We began with an 89-residue helical minibinder, modelled with its first two helices and the loop between them lying against a largely helical target, an AMED_5909 family protein from Actinokineospora, or possibly one domain of it. Every structure and every effect on binding you will meet here came from prediction, not from measurement.

This was the target: MKKVKEPRTLAEAHELLSPLCPGQDRPLAERLAFYRRSVQVYERIAEIDRAHHHEALYWVGRERAKAEEIEGRIRQQREVSGRVDSAG

And this was the starting binder: EEEEEEEEEEEEELEAIRRLLAAFVQRAFDGGELDKEALEAFLRAFAEESEEKREIARELLKAVRKFSSEEEMIEAVERVLARFRRRRR

Predicted complex (target, then binder):
């Protein structure tokens, strides 16, 4: 399961991440963890795969937006459940 | 008789490609709707790796224009790769 090397090109990042993407029916925390790792992977690719710098940044933005959306959903669920003790 | 090894390597390579493309199609439907921009961006990177992958990407881009469901896109991947399976000889 964890036998893949760190990707060094955009194509390798796609090969690493695509089989790991959880489905929509998976818990939000699991999906968030995937998208956060995806951002880190594409950020590194943007630094080292010069031929695909612009494309890697597109993926950074896309994966970051998905992570932020999921973070918002998790926060909304916590507010519905009445978790407000962190404020006080 | 010595042709069997070459055929097995071709099948293994095409199977790896099929798995990758199927996994990415699933990823492109993560929001419940096809993210065409993401799939096209992926296919551009995939196409740069070889001439064969470029041809595969070109055919799959046509399918993206026709289909909106994950199942239809997975079928398109399998159909396209079956064609290239015969053409690799």
């Amino acid at each position: 399961m964890k036998k893949v090397k760190e990707p060094r090109t955009l194509a390798e990042a796609h090969e690493l991440l695509s089989p790991l993407c959880p489905g929509q029916d998976r818990p939000l925390a699991e999906r968030l963890a995937f998208y956060r790792r995806s951002v880190q992977v594409y950020e590194r690719i943007a630094e080292i795969d010069r031929a695909h710098h612009h494309e890697a940044l597109y993926w950074v933005g896309r994966e970051r937006a998905k992570a932020e959306e999921i973070e918002g959903r998790i926060r909304q669920q916590r507010e519905v459940s009445g978790r407000v003790d962190s404020a006080g | 008789e010595e042709e069997e090894e070459e055929e097995e390597e071709e099948e293994e390579e095409l199977e790896a490609i099929r798995r990758l493309l199927a996994a990415f199609v699933q990823r492109a439907f993560d929001g419940g709707e096809l993210d065409k921009e993401a799939l096209e961006a992926f296919l551009r990177a995939f196409a740069e790796e070889s001439e064969e992958k470029r041809e595969i990407a070109r055919e799959l881009l046509k399918a993206v224009r026709k289909f909106s469901s994950e199942e239809e896109m997975i079928e398109a991947v399998e159909r396209v790769l079956a064609r290239f399976r015969r053409r690799r000889r």

On the binder's first helix, Leu20 rested against the target's Glu15, while Ala23 and Phe24 covered the target's Ser18. The binder's Arg27 hydrogen-bonded to the target's Ser18 and Tyr42 and formed a salt bridge with its Glu63. In the loop, the binder's Asp30 and Asp35 faced a basic patch made of the target's Arg31, Arg62 and Lys66. The second helix laid Ala38 and Ala41 against the target's Tyr58 and Trp59, Phe42 against its His14, and Ala45 against its Leu10.

Each step edited the best binder so far, which I'll call the parent sequence.

The first step put glutamate in place of Asp35 and leucine in place of Ala38, and the parent sequence was predicted to be by far the better binder. Asp35 had paired with the target's Arg62, and Ala38 had nestled against the target's Trp59 and Arg62, its backbone hydrogen-bonded to Tyr58. The variant could not be placed on the target reliably. Leucine may have been too large for that space, though the longer acid could also have contributed.

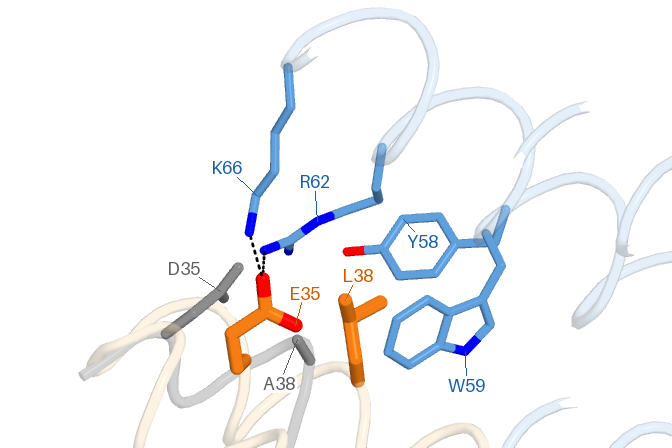
Leucine in place of Ala38 and glutamate in place of Asp35 near the target's Tyr58, Trp59, Arg62 and Lys66, with old side chains gray, new ones orange and target residues blue. Only one of the repeated predictions is pictured each time, with dashes for its possible hydrogen bonds; some don't hold up in repeat predictions, and the text doesn't count them.

Next came leucine in place of both Ala23 and Ala41, a variant predicted to be a weaker binder. Leu23 kept the target's Ser18 and reached its Pro19. Leu41 kept the target's Tyr58 but traded Trp59 for Glu55, and the binder's Ala38 lost its backbone hydrogen bond. Extra bulk may have shifted the second helix, but the two edits were not separated.

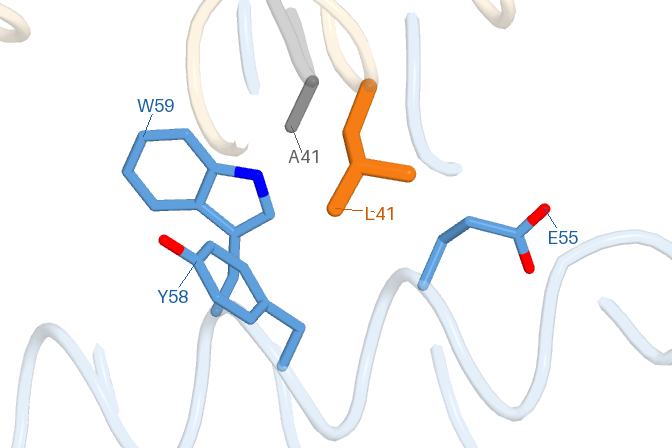
Leucine in place of Ala41, with the target's Glu55, Tyr58 and Trp59.

With lysine in place of Leu20, the computed affinity trailed far behind that of the parent sequence. Leu20 had packed against the target's Glu15, so you might imagine a positive charge finding a partner there. Yet no dependable binding arrangement emerged, suggesting that the nonpolar packing mattered more than a possible salt bridge.

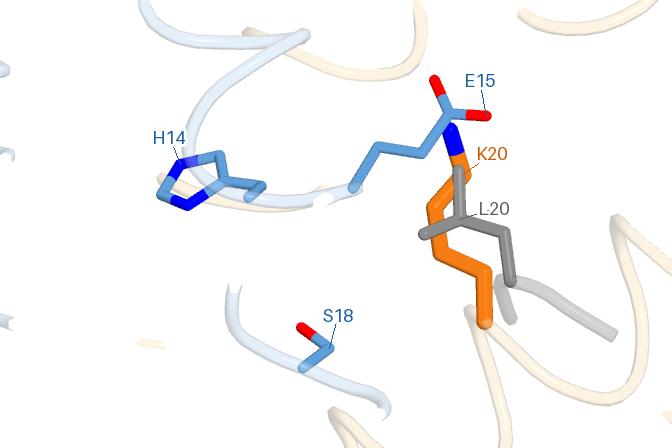
Lysine in place of Leu20, with the target's His14, Glu15 and Ser18.

The binder bearing arginine in place of Leu20 was predicted to engage the target far less tightly. Again the contact with the target's Glu15 gave way to an uncertain placement. Both basic side chains are long and costly to strip of water, and probably neither could stand in for a compact hydrophobic one.

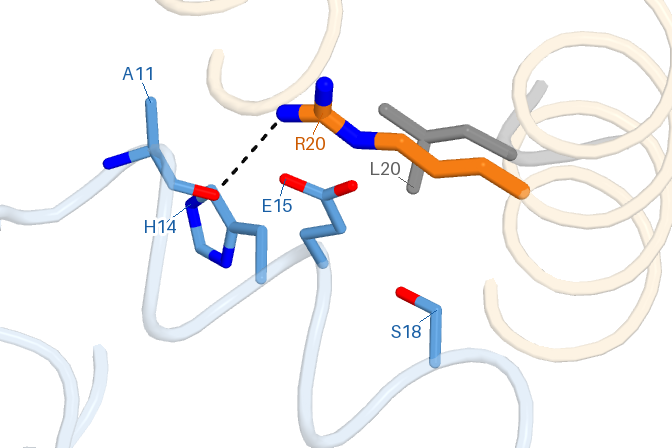
Arginine in place of Leu20, with the target's Ala11, His14, Glu15 and Ser18.

With alanine in place of Gly32, the binder was expected to bind less avidly. The glycine had only grazed the target's Gln24, and alanine made no lasting contact. That hardly explains the result, though the loop may have needed a backbone shape that glycine adopts more easily.

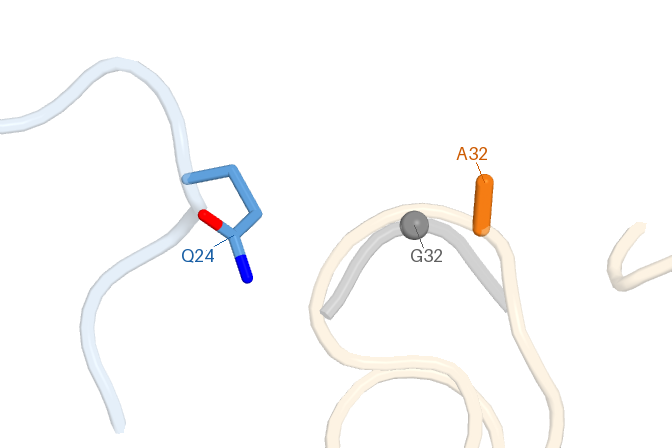
Alanine in place of Gly32, with the target's Gln24.

Then we had threonine in place of Ala45, and predicted affinity went up. Alanine had touched only the target's Leu10, whereas threonine also reached its Ala11 and His14. A modestly larger, branched side chain seems to have filled spare room. Elsewhere, the binder's Asp30 traded its salt bridge with the target's Arg31 for one with Arg62, keeping a backbone hydrogen bond with Arg31, and the binder's Arg44 lost its pairing with the target's Glu55. This variant became the parent sequence.

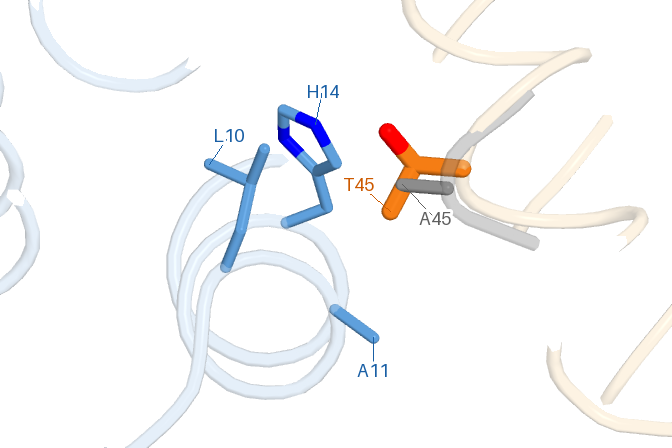
Threonine in place of Ala45, with the target's Leu10, Ala11 and His14.

With aspartate in place of Ala23, the new parent sequence was roughly matched in predicted binding. Like leucine earlier, aspartate kept the target's Ser18 and added its Pro19. The position apparently tolerated a charge, but the extra contact brought no clear benefit, and alanine stayed.

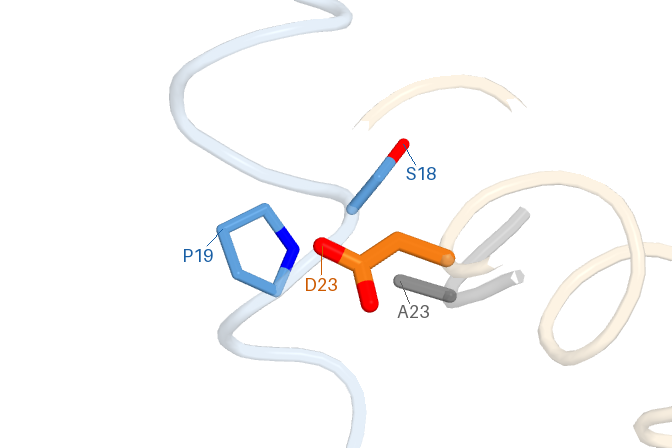
Aspartate in place of Ala23, with the target's Ser18 and Pro19.

The variant with glycine in place of Ala38 was modelled as a weaker binder. The backbone hydrogen bond to the target's Tyr58 survived, but the packing against its Trp59 and Arg62 disappeared with the methyl group. The binder's Asp30 also left the target's Arg62 and Lys66 for Arg31. Glycine probably left a gap, and it tends to loosen a helix as well.

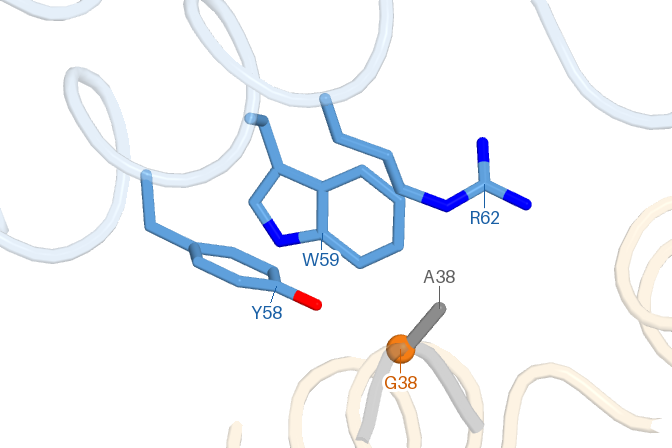
Glycine in place of Ala38, with the target's Tyr58, Trp59 and Arg62.

For aspartate in place of Leu20 together with asparagine in place of Asp35, the predicted affinity fell far short of the parent sequence's. No trustworthy complex was found. One edit put an acid where leucine had met the target's acidic Glu15, and the other removed the charge that had paired with the target's Arg62. Either could have hurt.

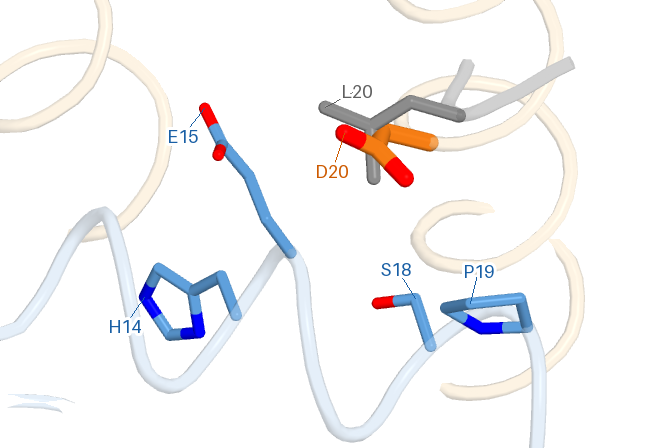
Aspartate in place of Leu20, with the target's His14, Glu15, Ser18 and Pro19.

A binder carrying tyrosine in place of Arg27 and valine in place of Ala41 was computed to hold the target much less tightly. Tyrosine packed against the target's Ser18, Cys21 and Phe34 and hydrogen-bonded to its Glu63, but arginine's salt bridge and its hydrogen bonds to Ser18 and Tyr42 were gone. Valine touched the same target residues as alanine had, Tyr58 and Trp59. The lost polar network is a plausible cause, although valine's extra bulk and poorer fit to a helix cannot be excluded.

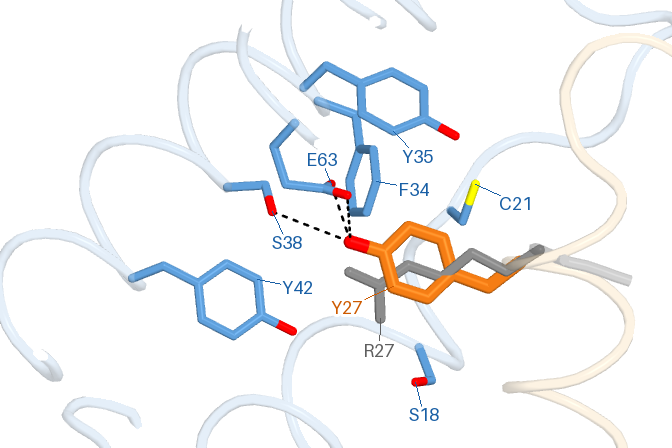
Tyrosine in place of Arg27, with the target's Ser18, Cys21, Phe34, Tyr35, Ser38, Tyr42 and Glu63.

With tyrosine in place of Gly32 and tryptophan in place of Thr45, binding was expected to be far less avid. There was no reliable complex to inspect. Tryptophan may have overfilled the space beside the target's Leu10, Ala11 and His14, while tyrosine displaced a glycine where even alanine had been unfavorable.

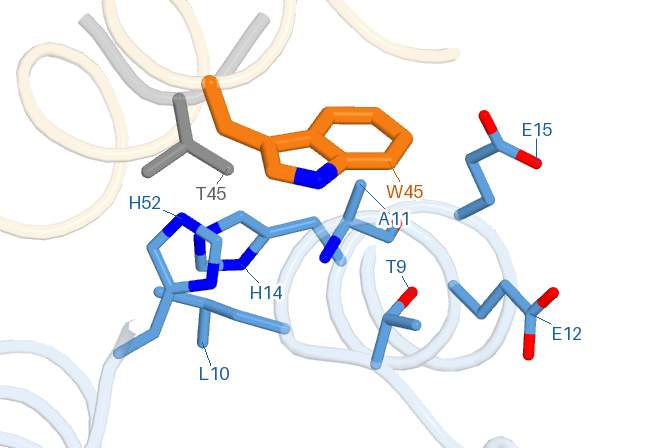
Tryptophan in place of Thr45, with the variant laid onto the earlier design's pose beside the target's Thr9, Leu10, Ala11, Glu12, His14, Glu15 and His52.

The next step brought histidine in place of both Phe42 and Thr45, and predicted affinity dropped sharply. His42 kept the target's His14, touched its Trp59 and hydrogen-bonded to its Ser18. His45 kept the target's Ala11 but left Leu10 and His14 for His52. The binder's Arg27 also lost its hydrogen bond to the target's Tyr42. Polar rings may have suited this closely packed region poorly, though we could not assign the loss to either one.

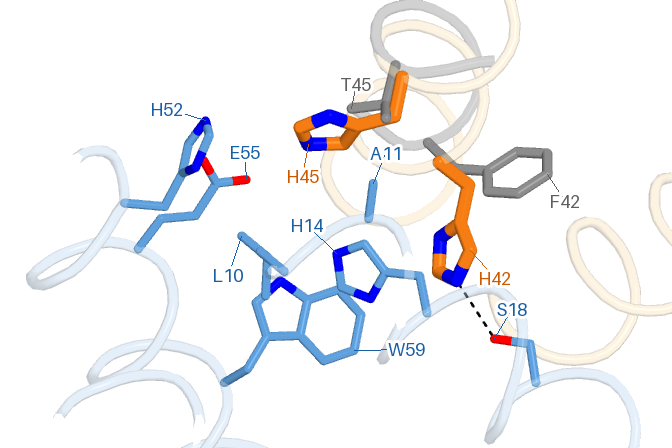
Histidine in place of Phe42 and Thr45, with the old binder laid onto the new pose beside the target's Leu10, Ala11, His14, Ser18, His52, Glu55 and Trp59.

Against methionine in place of Gln26 and isoleucine in place of Lys53, the parent sequence remained the better binder in the prediction. Neither position had a persistent contact with the target, before or after. The binder's Asp30 shifted its salt bridge from the target's Arg62 to Arg31, but the contacts offered no clear explanation.

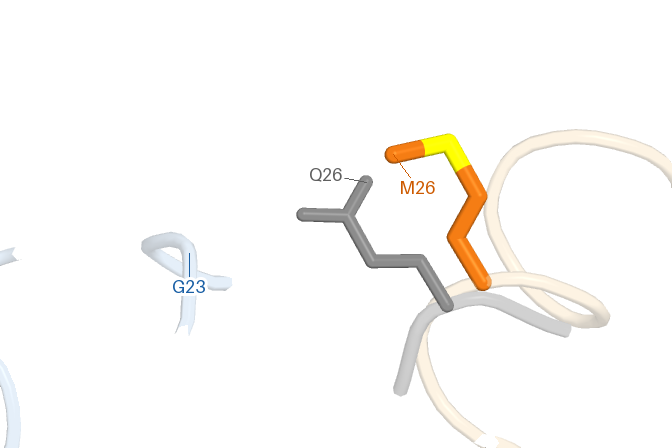
Methionine in place of Gln26, with the target's Gly23.

The variant with glutamine in place of Glu49 was predicted to be about as effective a binder as the parent sequence. It still packed against the target's Ala11, and an awkward approach to the target's like-charged Glu15 became a hydrogen bond. That looks like better chemistry, but it made no appreciable difference, and the edit was not kept.

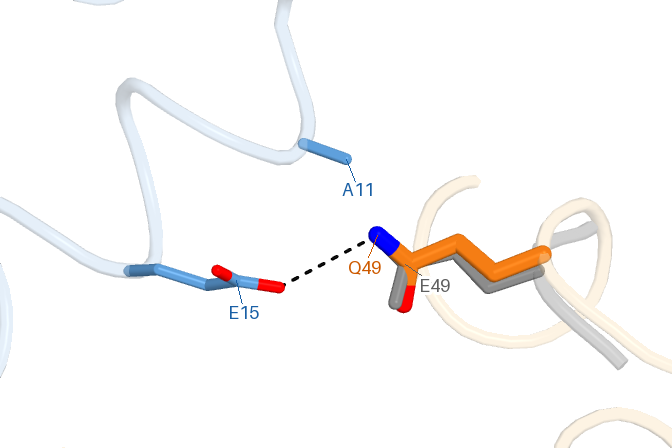
Glutamine in place of Glu49, with the target's Ala11 and Glu15.

The modelled affinity with histidine in place of Asp35 and tyrosine in place of Glu49 lagged far behind that of the parent sequence. Histidine packed against the target's Arg62 and hydrogen-bonded to it, but the salt bridge was lost, as was the one from the binder's Asp30 to the same arginine. Tyrosine gave up the contact with the target's Ala11. Since glutamine had shown the charge at binder position 49 to be dispensable, I would suspect the missing acid at 35, without ruling out tyrosine's bulk.

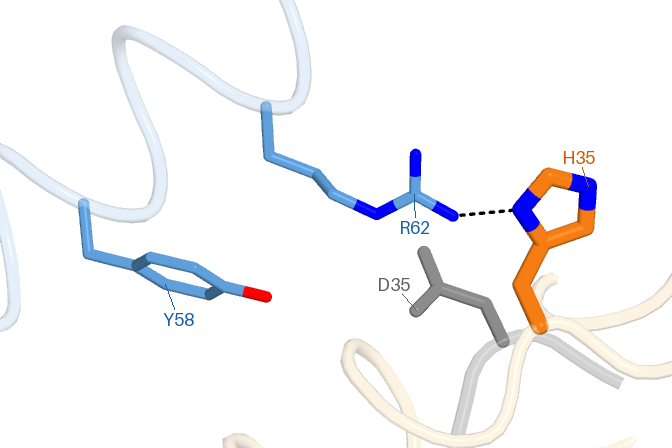
Histidine in place of Asp35, with the target's Tyr58 and Arg62.

The binder bearing alanine in place of Asp30 and aspartate in place of Gly31 was predicted to engage the target more tightly. In effect, the acid moved one position along the loop. Asp30 had paired with the target's Arg62 and Lys66 and hydrogen-bonded to its Tyr35 and Arg31, while Gly31 had merely brushed the surface. Now the binder's Asp31 formed salt bridges with the target's Arg31 and Lys66, and Ala30 made a backbone-to-backbone hydrogen bond with the target's Gln24.

Further along, the binder's Phe42 gained contact with the target's Trp59, while Ala38 and Ala41 lost their contacts with its Tyr58. The loop may have found a more comfortable fit to the basic patch, but the credit belongs to the pair of edits. Both were carried into the new parent sequence.

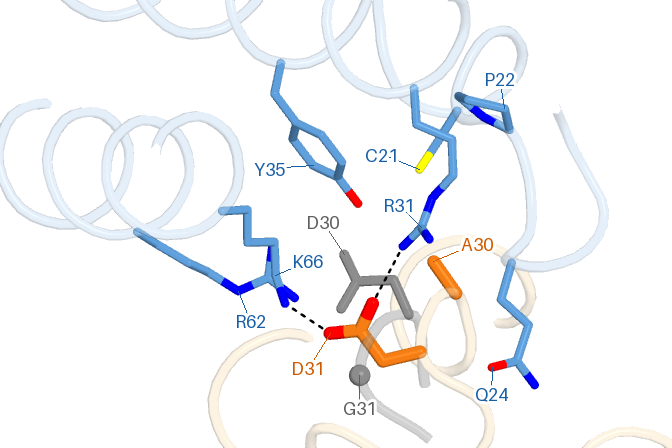
Alanine in place of Asp30 and aspartate in place of Gly31, with the target's Cys21, Pro22, Gln24, Arg31, Tyr35, Arg62 and Lys66.

With methionine in place of Ala38, the binder was expected to bind less avidly. Methionine still met the target's Trp59 but no longer packed against its Arg62. Taken with glycine, and less directly with leucine, this suggested a space sized for about a methyl group.

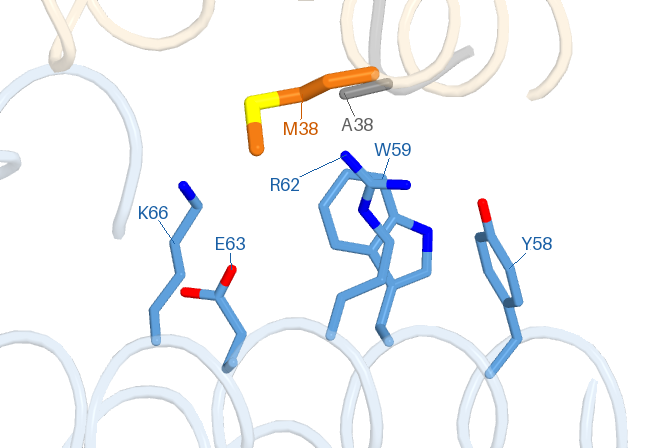
Methionine in place of Ala38, with the target's Tyr58, Trp59, Arg62, Glu63 and Lys66.

For serine in place of Glu48 with isoleucine in place of Val77, predicted affinity went down. Glutamate had hydrogen-bonded to the target's His52, which the shorter serine scarcely reached. Binder position 77, on the fourth helix, had no regular contact with the target either way. The lost hydrogen bond is the visible explanation, though an effect on the binder's own packing remains possible.

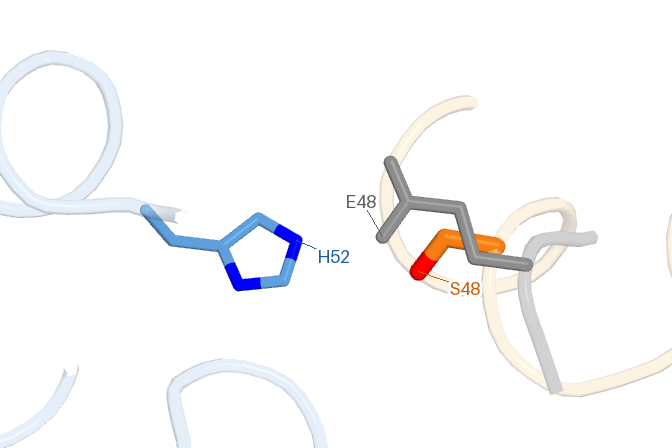
Serine in place of Glu48, with the target's His52.

With aspartate in place of Glu78, the parent sequence was essentially matched in computed binding. Neither acid held a contact with the target from this spot on the fourth helix, so shortening the side chain probably mattered little. The edit was not kept.

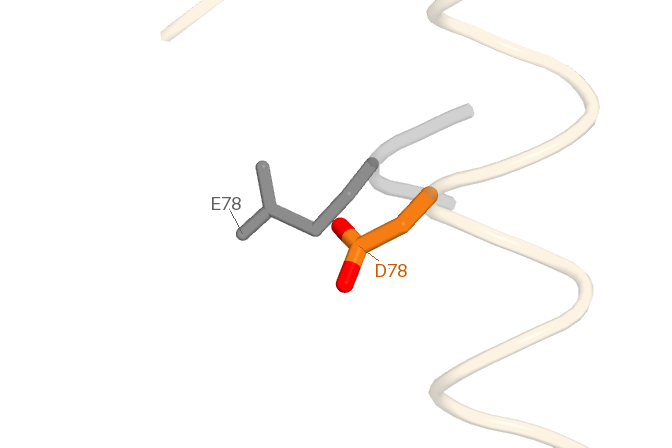
Aspartate in place of Glu78, with no target residue near enough to be drawn.

The best design overall therefore carried threonine in place of Ala45, alanine in place of Asp30 and aspartate in place of Gly31. It was predicted to bind far better than the starting design, with a confidently modelled interface.

Here is its sequence: EEEEEEEEEEEEELEAIRRLLAAFVQRAFADGELDKEALEAFLRTFAEESEEKREIARELLKAVRKFSSEEEMIEAVERVLARFRRRRR

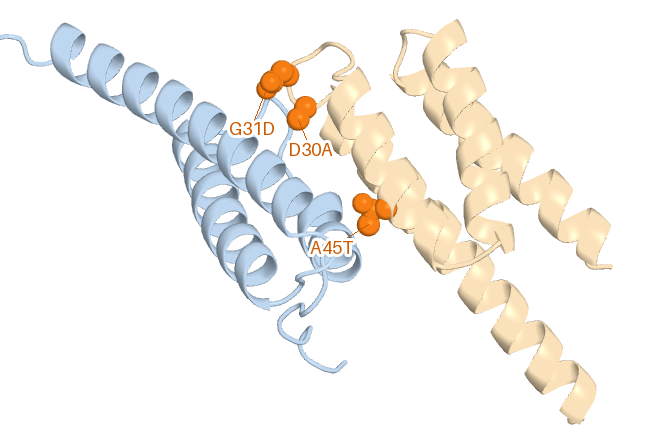
The whole final complex, with the target pale blue, the binder pale orange and the side chains that differ from the start shown as orange spheres.

So what did this target want from a binder? On the first helix, the predictions favored hydrophobic Leu20 against the target's Glu15, with no charged replacement tolerated. The best design also kept Phe24 against the target's His14 and Ser18, and Arg27 linking the target's Ser18, Tyr42 and Glu63. In the loop, they favored Ala30 with Asp31, presenting an acid to the target's Arg31 and Lys66, followed by glycine at 32. Asp35 stayed paired with the target's Arg62, although it, like Arg27, was only ever changed alongside another edit.

On the second helix, the predictions favored closely matched sizes: alanine at 38 and probably at 41 against the target's Trp59, Phe42 against its His14 and Trp59, threonine at 45 beside its Leu10, Ala11 and His14, and a polar side chain at 48 long enough to reach its His52. Binder positions 23, 49 and 78 each accepted a substitution with little predicted change. The things to avoid were charge at 20, the loss of glycine at 32, anything smaller or much larger than alanine at 38 and, on the evidence of paired edits, large rings at 45.